# Variants of an antibody Fv against a DUF1486 family protein

## The starting interface

The target was a DUF1486 family protein, and the binder was an antibody Fv made of one heavy-chain and one light-chain variable domain. All structures were modelled, and every statement about binding rests on computed predictions, not on laboratory measurements. Residues are numbered sequentially along each chain as shown.

Target sequence: MTDYAERVHEYYDAVDADRIDDLLDLFADDVVYDRPGQPPIEGKAELEAFYREGRPLEDGSHTVHDVLVDGSRAAVRGTFSGVQDGEDVEFGFADVHVFEDGRIAERYTYTDRDTV

Starting design, heavy chain then light chain: VH: EVKLHQSGAELVNPGASVKISCKAPGYSSNLPIAEWVKQRPGHGLEWIGEISAGFGFTNYNEKFKDKATFTADTSSNTAYMQLSSLTSDDSAVYYCAKMQLDYWGQGTTVTVSS VL: DIELTQSPSSMYASLGERVTITCKASQDIYHKVNWFQQKPGKSPKTLIYHTDKLMDGVPSRFSGSGSGQDYSLIISSLEFEDMGIYYCLQAVITPFTFGGGTKLELK

Modelled complex:
Amino acid sequence: MTDYAERVHEYYDAVDADRIDDLLDLFADDVVYDRPGQPPIEGKAELEAFYREGRPLEDGSHTVHDVLVDGSRAAVRGTFSGVQDGEDVEFGFADVHVFEDGRIAERYTYTDRDTV
Amino acid sequence: EVKLHQSGAELVNPGASVKISCKAPGYSSNLPIAEWVKQRPGHGLEWIGEISAGFGFTNYNEKFKDKATFTADTSSNTAYMQLSSLTSDDSAVYYCAKMQLDYWGQGTTVTVSS
Amino acid sequence: DIELTQSPSSMYASLGERVTITCKASQDIYHKVNWFQQKPGKSPKTLIYHTDKLMDGVPSRFSGSGSGQDYSLIISSLEFEDMGIYYCLQAVITPFTFGGGTKLELK
């Protein structure tokens, strides 16, 4: 039995803890990750490079306010607090996680900002 | 170093309403979120809820949804919490905060006269 | 709602002593635990977020640990300025909830 709400919390736990190997294990090999102001990341190799080297946000903390699950989709509403370019930032976000075989196959991020 | 500034203490009658302001001086409009916390002596801290002016949402602790109303004025970087139908249980210190950034207001004491 | 049980509710400790404060949740909270310090007459101060990450300016004698339902705040060597009340908070799902607090007093 797959509890997609649990998977969502595991994702934010891993990314906030900088546990990159645990984080990557939550994704499908052929994942598509689409985020504001950037071209989509395609496949786990690009995703790994993003999380290890390319992510612009530091010292991050995601605060989850809602998790809504319908079938294989989980929608999250929350806030992010962290550091970008040496300055404190916070913003509201919505993430949609689309699961296949218990792993995140598609991920869409929306924010109250132009880019992340 | 920069802190949230709250409106002053209130002494009010039972059944009245009070509106507490929380101003975020002098920093980026990209920090539009305010959380509200209640503290009574002997009762610790309680999370009342939050407002995000960016997405225009509010999220209330169910316990307070008929007591508290959040609004914000993004042009002045000010968040507000209105408490309605006050009783002695509402006598407390109320904080606004951005807890993840360690920004806290100085607290607003509300005293409901008996 | 997720209930947090903090222990002890109060304690006395000597300067230089190692202090441990625990926070037990009613369900898994996925390391989403924050710790706050409040001194008399002052606003709370955020010390630690996400179980073990120190806010800037927090002395390194503070640390956090835990997983699942069981979390701890540790002060490796107590200093005079560490007296006050400590609270844990779960930030995994709304409503966010605080522990009952731990009053730390100098012996």

In the starting model, the heavy chain lay mainly over target strands. Heavy-chain L31 and I33 packed against the strand residues V89, E90 and T79, while heavy-chain K98 formed a salt bridge with target E90. Heavy-chain E50 hydrogen-bonded to target H65, and heavy-chain F55 sat near the loop residue D112. The light chain faced an acidic helix: its Y30, H31, K32 and H50 met target residues that included H9, D13 and D16. Light-chain F96 packed on target T63 and H65, close to where the two chains meet.

## Heavy-chain CDR-H1 and CDR-H2 over the strands

The first variant combined three heavy-chain mutations, N30T in CDR-H1 with S52N and G54R in CDR-H2. Model output indicated improved binding to the target, and the variant became the best design so far. N30 had only grazed target E90; T30 packed on V89 and paired backbone to backbone with E90. N52 hydrogen-bonded to target D112, which S52 had scarcely touched, and R54 lay lightly against R113. The salt bridge from heavy-chain K98 to E90 was lost. The new polar contact at D112 may have helped, but the three mutations were not separated.

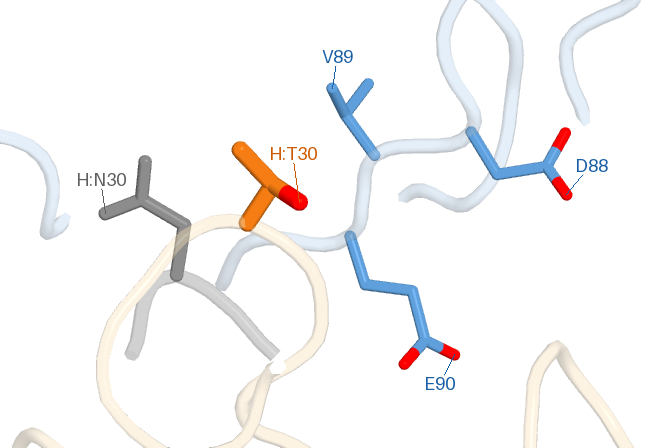
Close-up of heavy-chain N30T near target D88, V89 and E90, with the old side chain gray, the new one orange and the target's residues blue. These views use one predicted model apiece and draw its polar contacts as dashes; the text goes by what most predictions agree on, which may be fewer bonds.

The next variant carried heavy-chain L31W in CDR-H1. With this mutation, predicted binding was severely compromised, so the best design so far was kept. L31 had packed on target D88, V89 and E90, and with W31 the model found no reliable placement for the binder. A plausible reason is size: the bulky tryptophan ring may not fit where leucine did.

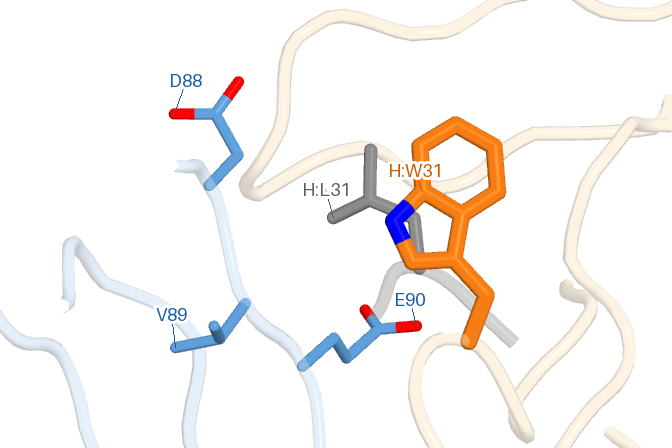
Close-up of heavy-chain L31W with target D88, V89 and E90.

## Polar positions on both chains

Heavy-chain E50I in CDR-H2 was then paired with light-chain K32Y in CDR-L1. The variant was annotated as strongly affinity-lowering by prediction, and it was set aside. E50 had hydrogen-bonded to target H65. K32 had formed a salt bridge with target D16 and a hydrogen bond to the backbone of H62. The variant gave no trustworthy pose. Both mutations removed a charge from a polar contact, which probably hurt, though the pair cannot show which mattered more.

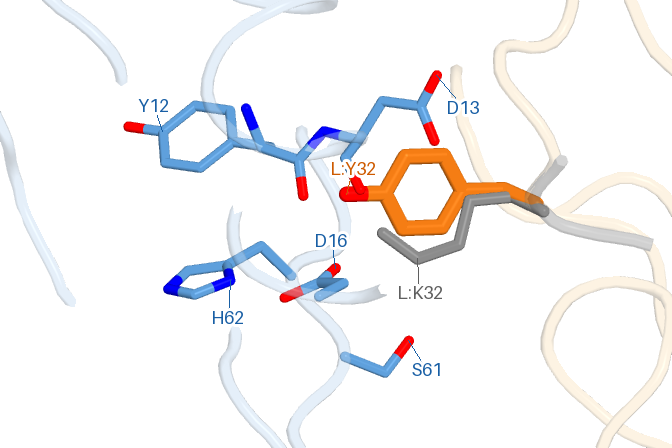
Close-up of light-chain K32Y, laid onto the earlier design's pose, with target Y12, D13, D16, S61 and H62.

Light-chain H50N in CDR-L2 was modelled alone. All told, this variant was predicted to bind the target more weakly, and the best design so far stood. H50 had both hydrogen-bonded to and packed on target S61. N50 kept a hydrogen bond to S61 and added one to the backbone of G60, but the packing was gone. Heavy-chain contacts to V89, H65 and R77 also disappeared, while K98 regained its salt bridge with E90. The smaller asparagine probably offered too little surface to replace the histidine's packing.

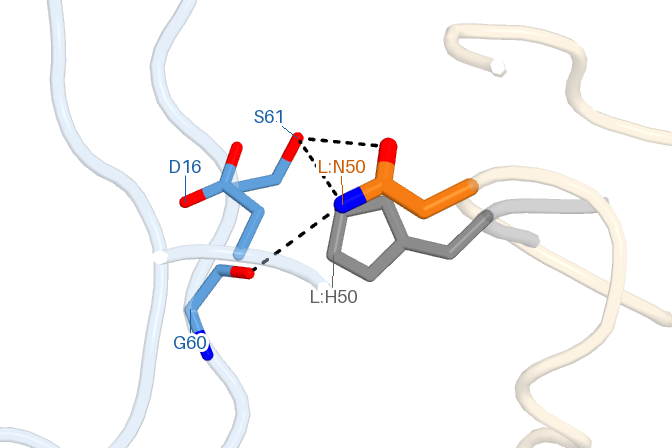
Close-up of light-chain H50N with target D16, G60 and S61.

Another variant joined heavy-chain N52T in CDR-H2 to light-chain K53D in CDR-L2. N52T with K53D: a much worse binder, by prediction, and not carried forward. N52 had hydrogen-bonded to target D112, while K53 had made slight contact with target D16 and D59. The modelled complex no longer held together convincingly. K53D placed a negative charge where lysine had been close to two target acids, so repulsion may have contributed; the share due to N52T is unknown.

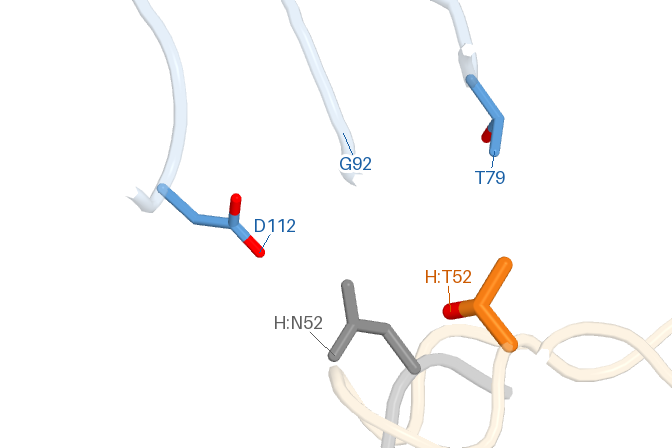
Close-up of heavy-chain N52T with target T79, G92 and D112.

Tyrosine was then introduced on both chains, as heavy-chain L31Y in CDR-H1 and light-chain H50Y in CDR-L2. Given these mutations, the variant was expected to fall far short of the best design so far, which remained in place. The L31 packing on target D88, V89 and E90 and the H50 contacts with S61 could not be recovered in any dependable pose. Larger aromatic side chains may have crowded one or both sites, but the pair leaves their separate effects open.

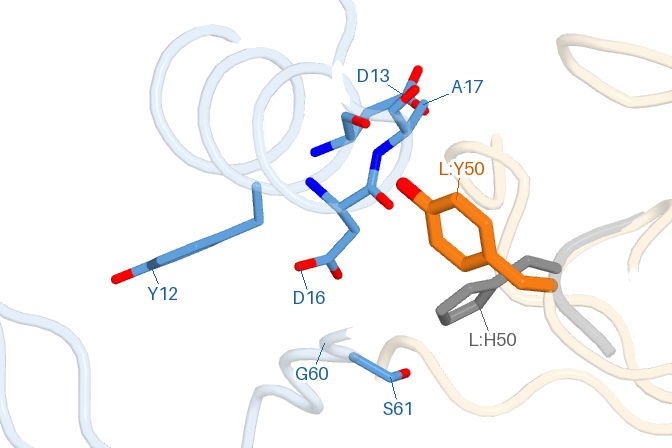
Close-up of light-chain H50Y, laid onto the earlier design's pose, with target Y12, D13, D16, A17, G60 and S61.

## CDR-H3 and the light-chain edge

Heavy-chain Y103W lay in CDR-H3. Model output pointed to essentially unaltered binding, and the mutation was not adopted. Y103 had touched target D88 only lightly, and W103 made no lasting contact. Around it, heavy-chain K98 regained its salt bridge with E90 and light-chain V92 packed on H9, while heavy-chain T30 and M99 lost packing. The side chain's peripheral role probably explains the small effect.

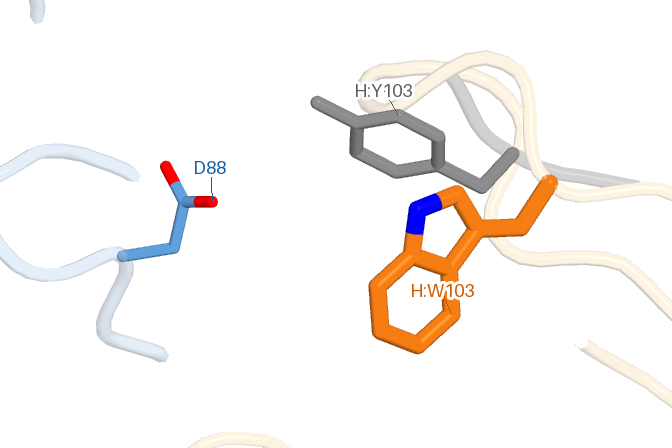
Close-up of heavy-chain Y103W with target D88.

Two light-chain mutations came next, Y30L in CDR-L1 and K53F in CDR-L2. With both in place, binding would probably be heavily compromised, and the variant was rejected. Yet L30 still packed on target H9 and D13, as Y30 had, and F53 packed on A17, where K53 had only brushed D16 and D59. Heavy-chain K98 even regained its salt bridge with E90, although heavy-chain T30 and M99 lost packing. These contacts do not account for so large a predicted loss.

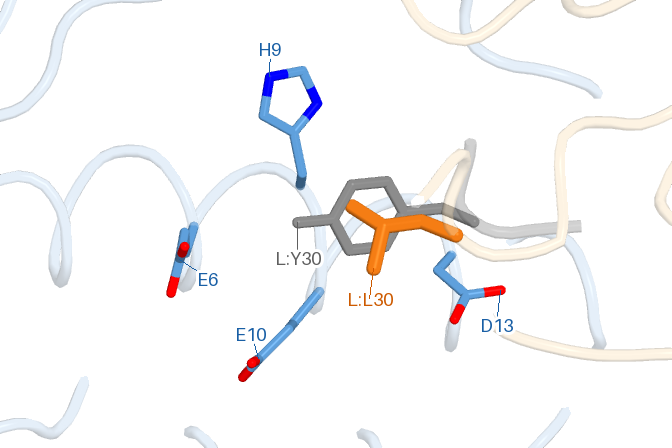
Close-up of light-chain Y30L with target E6, H9, E10 and D13.

The following variant paired heavy-chain L31M in CDR-H1 with light-chain H31E in CDR-L1. It was annotated as affinity-lowering by prediction, and the best design so far was retained. L31 had packed on target D88, V89 and E90; M31 kept only D88. H31 had hydrogen-bonded to and packed on target D13, whereas E31 merely skimmed it. A negative charge beside the acidic D13 was probably unfavorable, but the lost strand packing may have mattered as well.

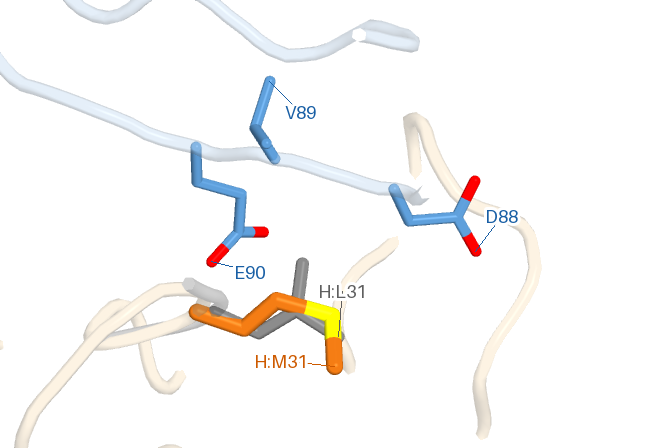
Close-up of heavy-chain L31M with target D88, V89 and E90.

Heavy-chain F57L in CDR-H2 was combined with light-chain A91S in CDR-L3. All told, the variant was predicted to bind the target much more weakly, and it was dropped. F57 had no stable target contact in the best design so far, and A91 used its backbone to hydrogen-bond to target T63. The model gave no credible pose for the pair. Nothing in the earlier contacts explains so large a drop.

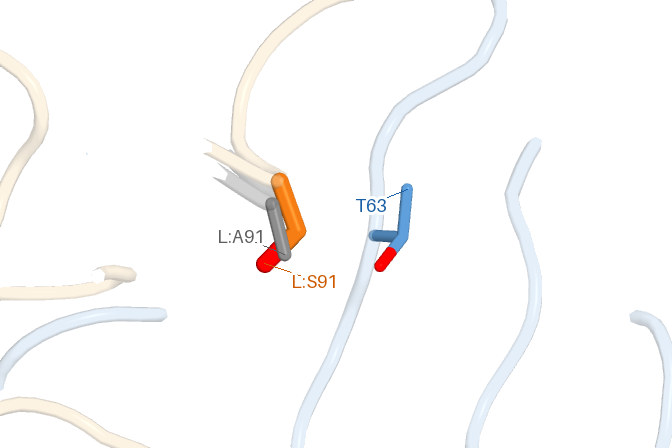
Close-up of light-chain A91S, laid onto the earlier design's pose, with target T63.

## Where the two chains meet

Heavy-chain D102R in CDR-H3 was joined by light-chain I29V in CDR-L1. D102R with I29V: a better binder, by prediction, and the new best design so far. D102 had made no steady target contact, while R102 reached light contact with target D59, S61 and S81. Position 29 had no steady contact before or after. Replacing an acid with a base near D59 offers a plausible electrostatic reason, although I29V was not tested apart from it.

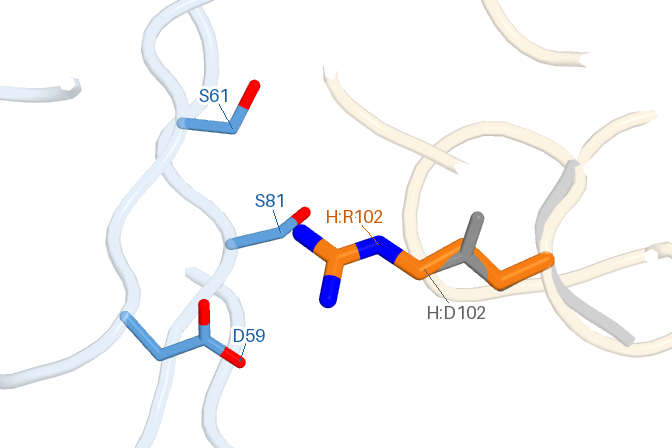
Close-up of heavy-chain D102R with target D59, S61 and S81.

Two CDR-L3 mutations on the light chain followed, A91T and F96L. Given both, the variant was expected to surpass the best design so far, and it took that place. T91 kept the backbone hydrogen bond to target T63. L96 only skirted T63, where F96 had packed, and light-chain H50 gained packing on A17. The direct contacts offer little explanation for the gain, and the two mutations were not separated.

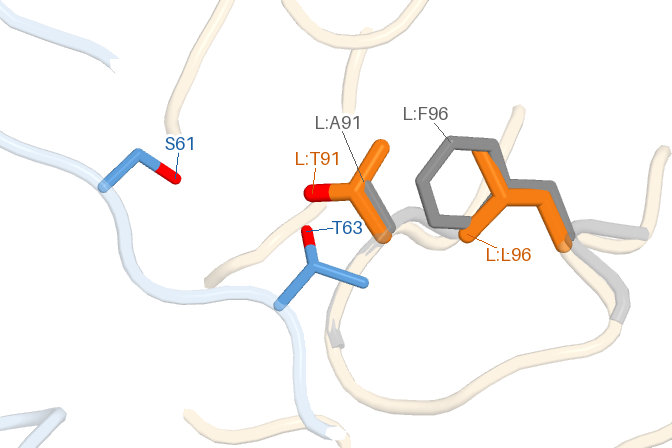
Close-up of light-chain A91T and F96L with target S61 and T63.

## Charge and polarity around the CDR-H2 rim

Heavy-chain F57E in CDR-H2 was modelled alone. Model output suggested nearly unchanged binding, so F57 was kept. F57 had no steady target contact; E57 formed a salt bridge with target R77, and heavy-chain R54 gained one with D112. Light-chain H31 lost its packing on D13. The charges were well matched, but the new salt bridges brought no clear predicted gain.

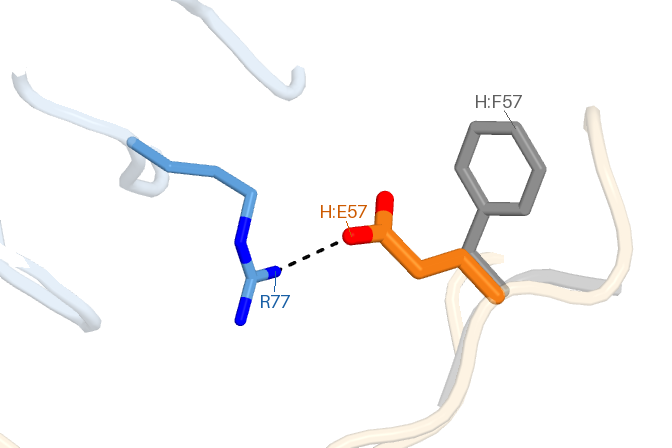
Close-up of heavy-chain F57E with target R77.

Heavy-chain T30M in CDR-H1 was paired with light-chain T91S in CDR-L3. With these mutations, binding would probably be left about where it was, and neither was carried forward. M30 kept the packing on target V89 and the backbone pairing with E90. S91 kept its backbone hydrogen bond to T63. Light-chain I93 shifted its packing from V64 to H9, and H31 lost packing on D13. The preserved main contacts fit the small predicted effect.

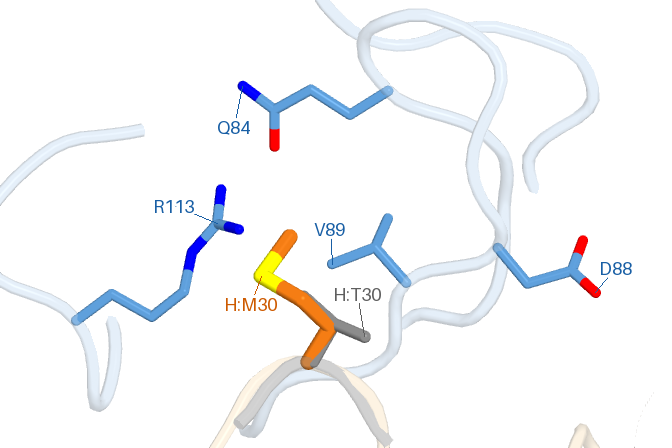
Close-up of heavy-chain T30M with target Q84, D88, V89 and R113.

Heavy-chain E50N in CDR-H2 was combined with light-chain Y49N in the framework. The variant was annotated as roughly affinity-preserving by prediction, and the best design so far did not change. E50 had hydrogen-bonded to target H65 and T79, while N50 only grazed H65. Y49 had hydrogen-bonded to and packed on target D59, and N49 made no steady contact. Light-chain K53 lost a salt bridge with D59, but heavy-chain Y103 gained a hydrogen bond to D88, and light-chain K32 gained hydrogen bonds to S61 and the backbone of H62. These gains may have offset the losses.

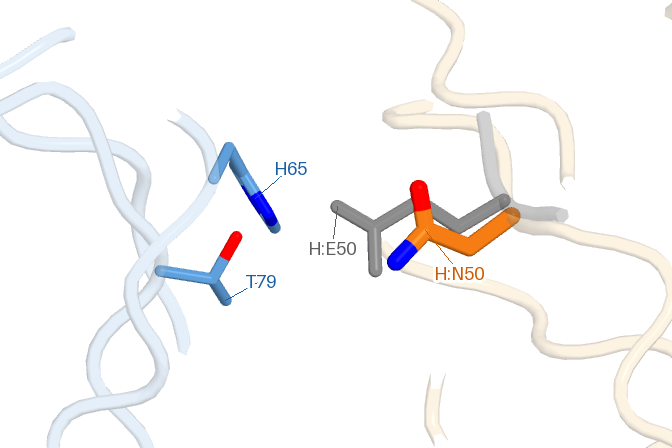
Close-up of heavy-chain E50N with target H65 and T79.

Heavy-chain F55D, again in CDR-H2, was modelled alone. All told, this variant was predicted to bind the target more strongly, and it became the best design so far. F55 had packed on target D112; D55 instead placed a like charge near it. Neighboring heavy-chain R54 gained a salt bridge with D112 and packed on R113, despite the like charge there. R54 may have offset the repulsion, but the same salt bridge appeared with F57E without a clear gain, so the contacts explain this result only in part.

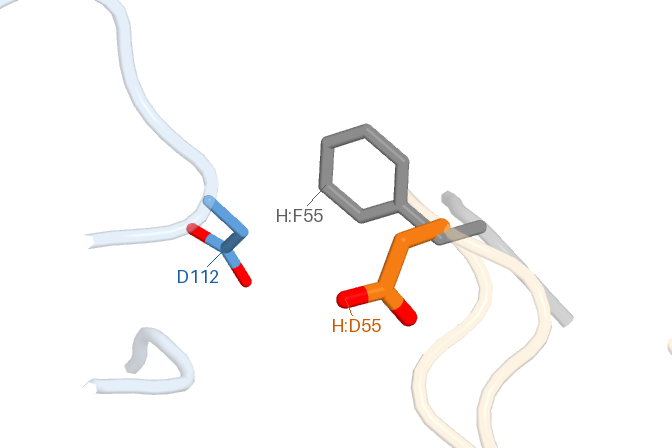
Close-up of heavy-chain F55D with target D112.

Heavy-chain Y103F returned to CDR-H3. Y103F: no clear change in binding, by prediction, and Y103 stayed. Both side chains only brushed target D88. Losing the tyrosine's hydroxyl probably mattered little because the contact was already slight.

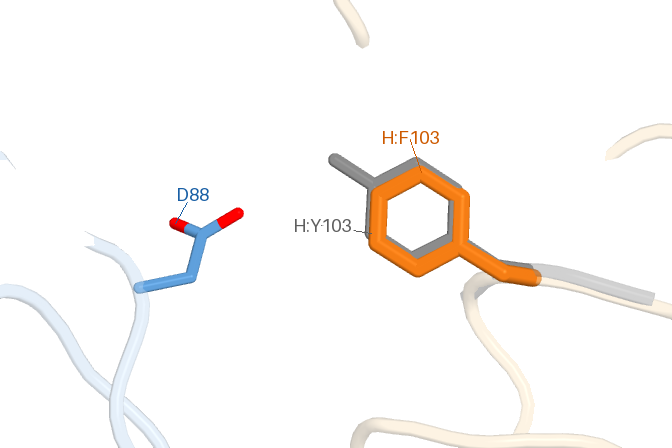
Close-up of heavy-chain Y103F with target D88.

## The final design

The best design overall was the F55D variant, which carried heavy-chain N30T, S52N, G54R, F55D and D102R with light-chain I29V, A91T and F96L. It was predicted to bind far better than the starting design.

Final design, heavy chain then light chain: VH: EVKLHQSGAELVNPGASVKISCKAPGYSSTLPIAEWVKQRPGHGLEWIGEINARDGFTNYNEKFKDKATFTADTSSNTAYMQLSSLTSDDSAVYYCAKMQLRYWGQGTTVTVSS VL: DIELTQSPSSMYASLGERVTITCKASQDVYHKVNWFQQKPGKSPKTLIYHTDKLMDGVPSRFSGSGSGQDYSLIISSLEFEDMGIYYCLQTVITPLTFGGGTKLELK

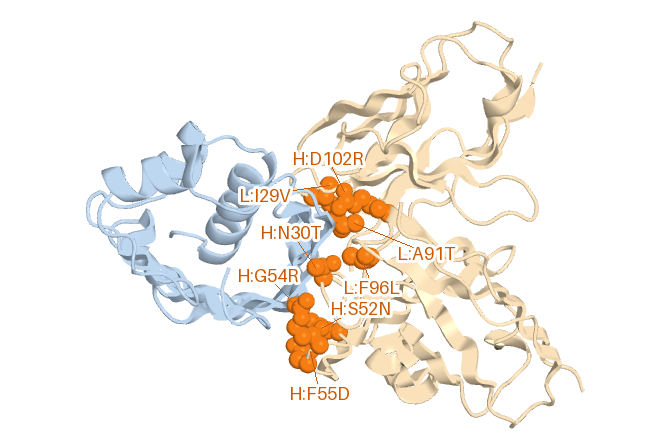
The whole final complex, with the target pale blue, the binder pale orange and the side chains that differ from the start shown as orange spheres.

## What this target wants from a binder

The predictions favor a compact hydrophobic residue at heavy-chain position 31, against target D88, V89 and E90. Leucine served best: tryptophan alone was strongly unfavorable, while tyrosine and methionine fared poorly only in combined variants. Heavy-chain position 30 appeared more tolerant, since threonine and methionine kept the same strand contacts.

Around target D112 and R113, the favored CDR-H2 carried N52, R54 and D55. Only F55D was shown to help by itself. Its success beside an acid warns against judging a mutation by one like-charge contact. At heavy-chain position 50, a polar residue looks safer than isoleucine, although both replacements there came with a second mutation.

On the light chain, the predictions favor keeping H50, because asparagine alone weakened the modelled binding. K32 and K53 suit the target acids D16 and D59, and H31 suits D13. Acidic replacements at light-chain positions 31 and 53 are best avoided, with some doubt because each was paired with another change. Basic R102 on the heavy chain, and T91 with L96 on the light chain, also belonged to favored combinations.

Heavy-chain position 103 had little influence, and adding a salt bridge through position 57 gave no clear benefit. The predictions favor preserving the strand packing and the basic light-chain contacts before adding new charges at the rim.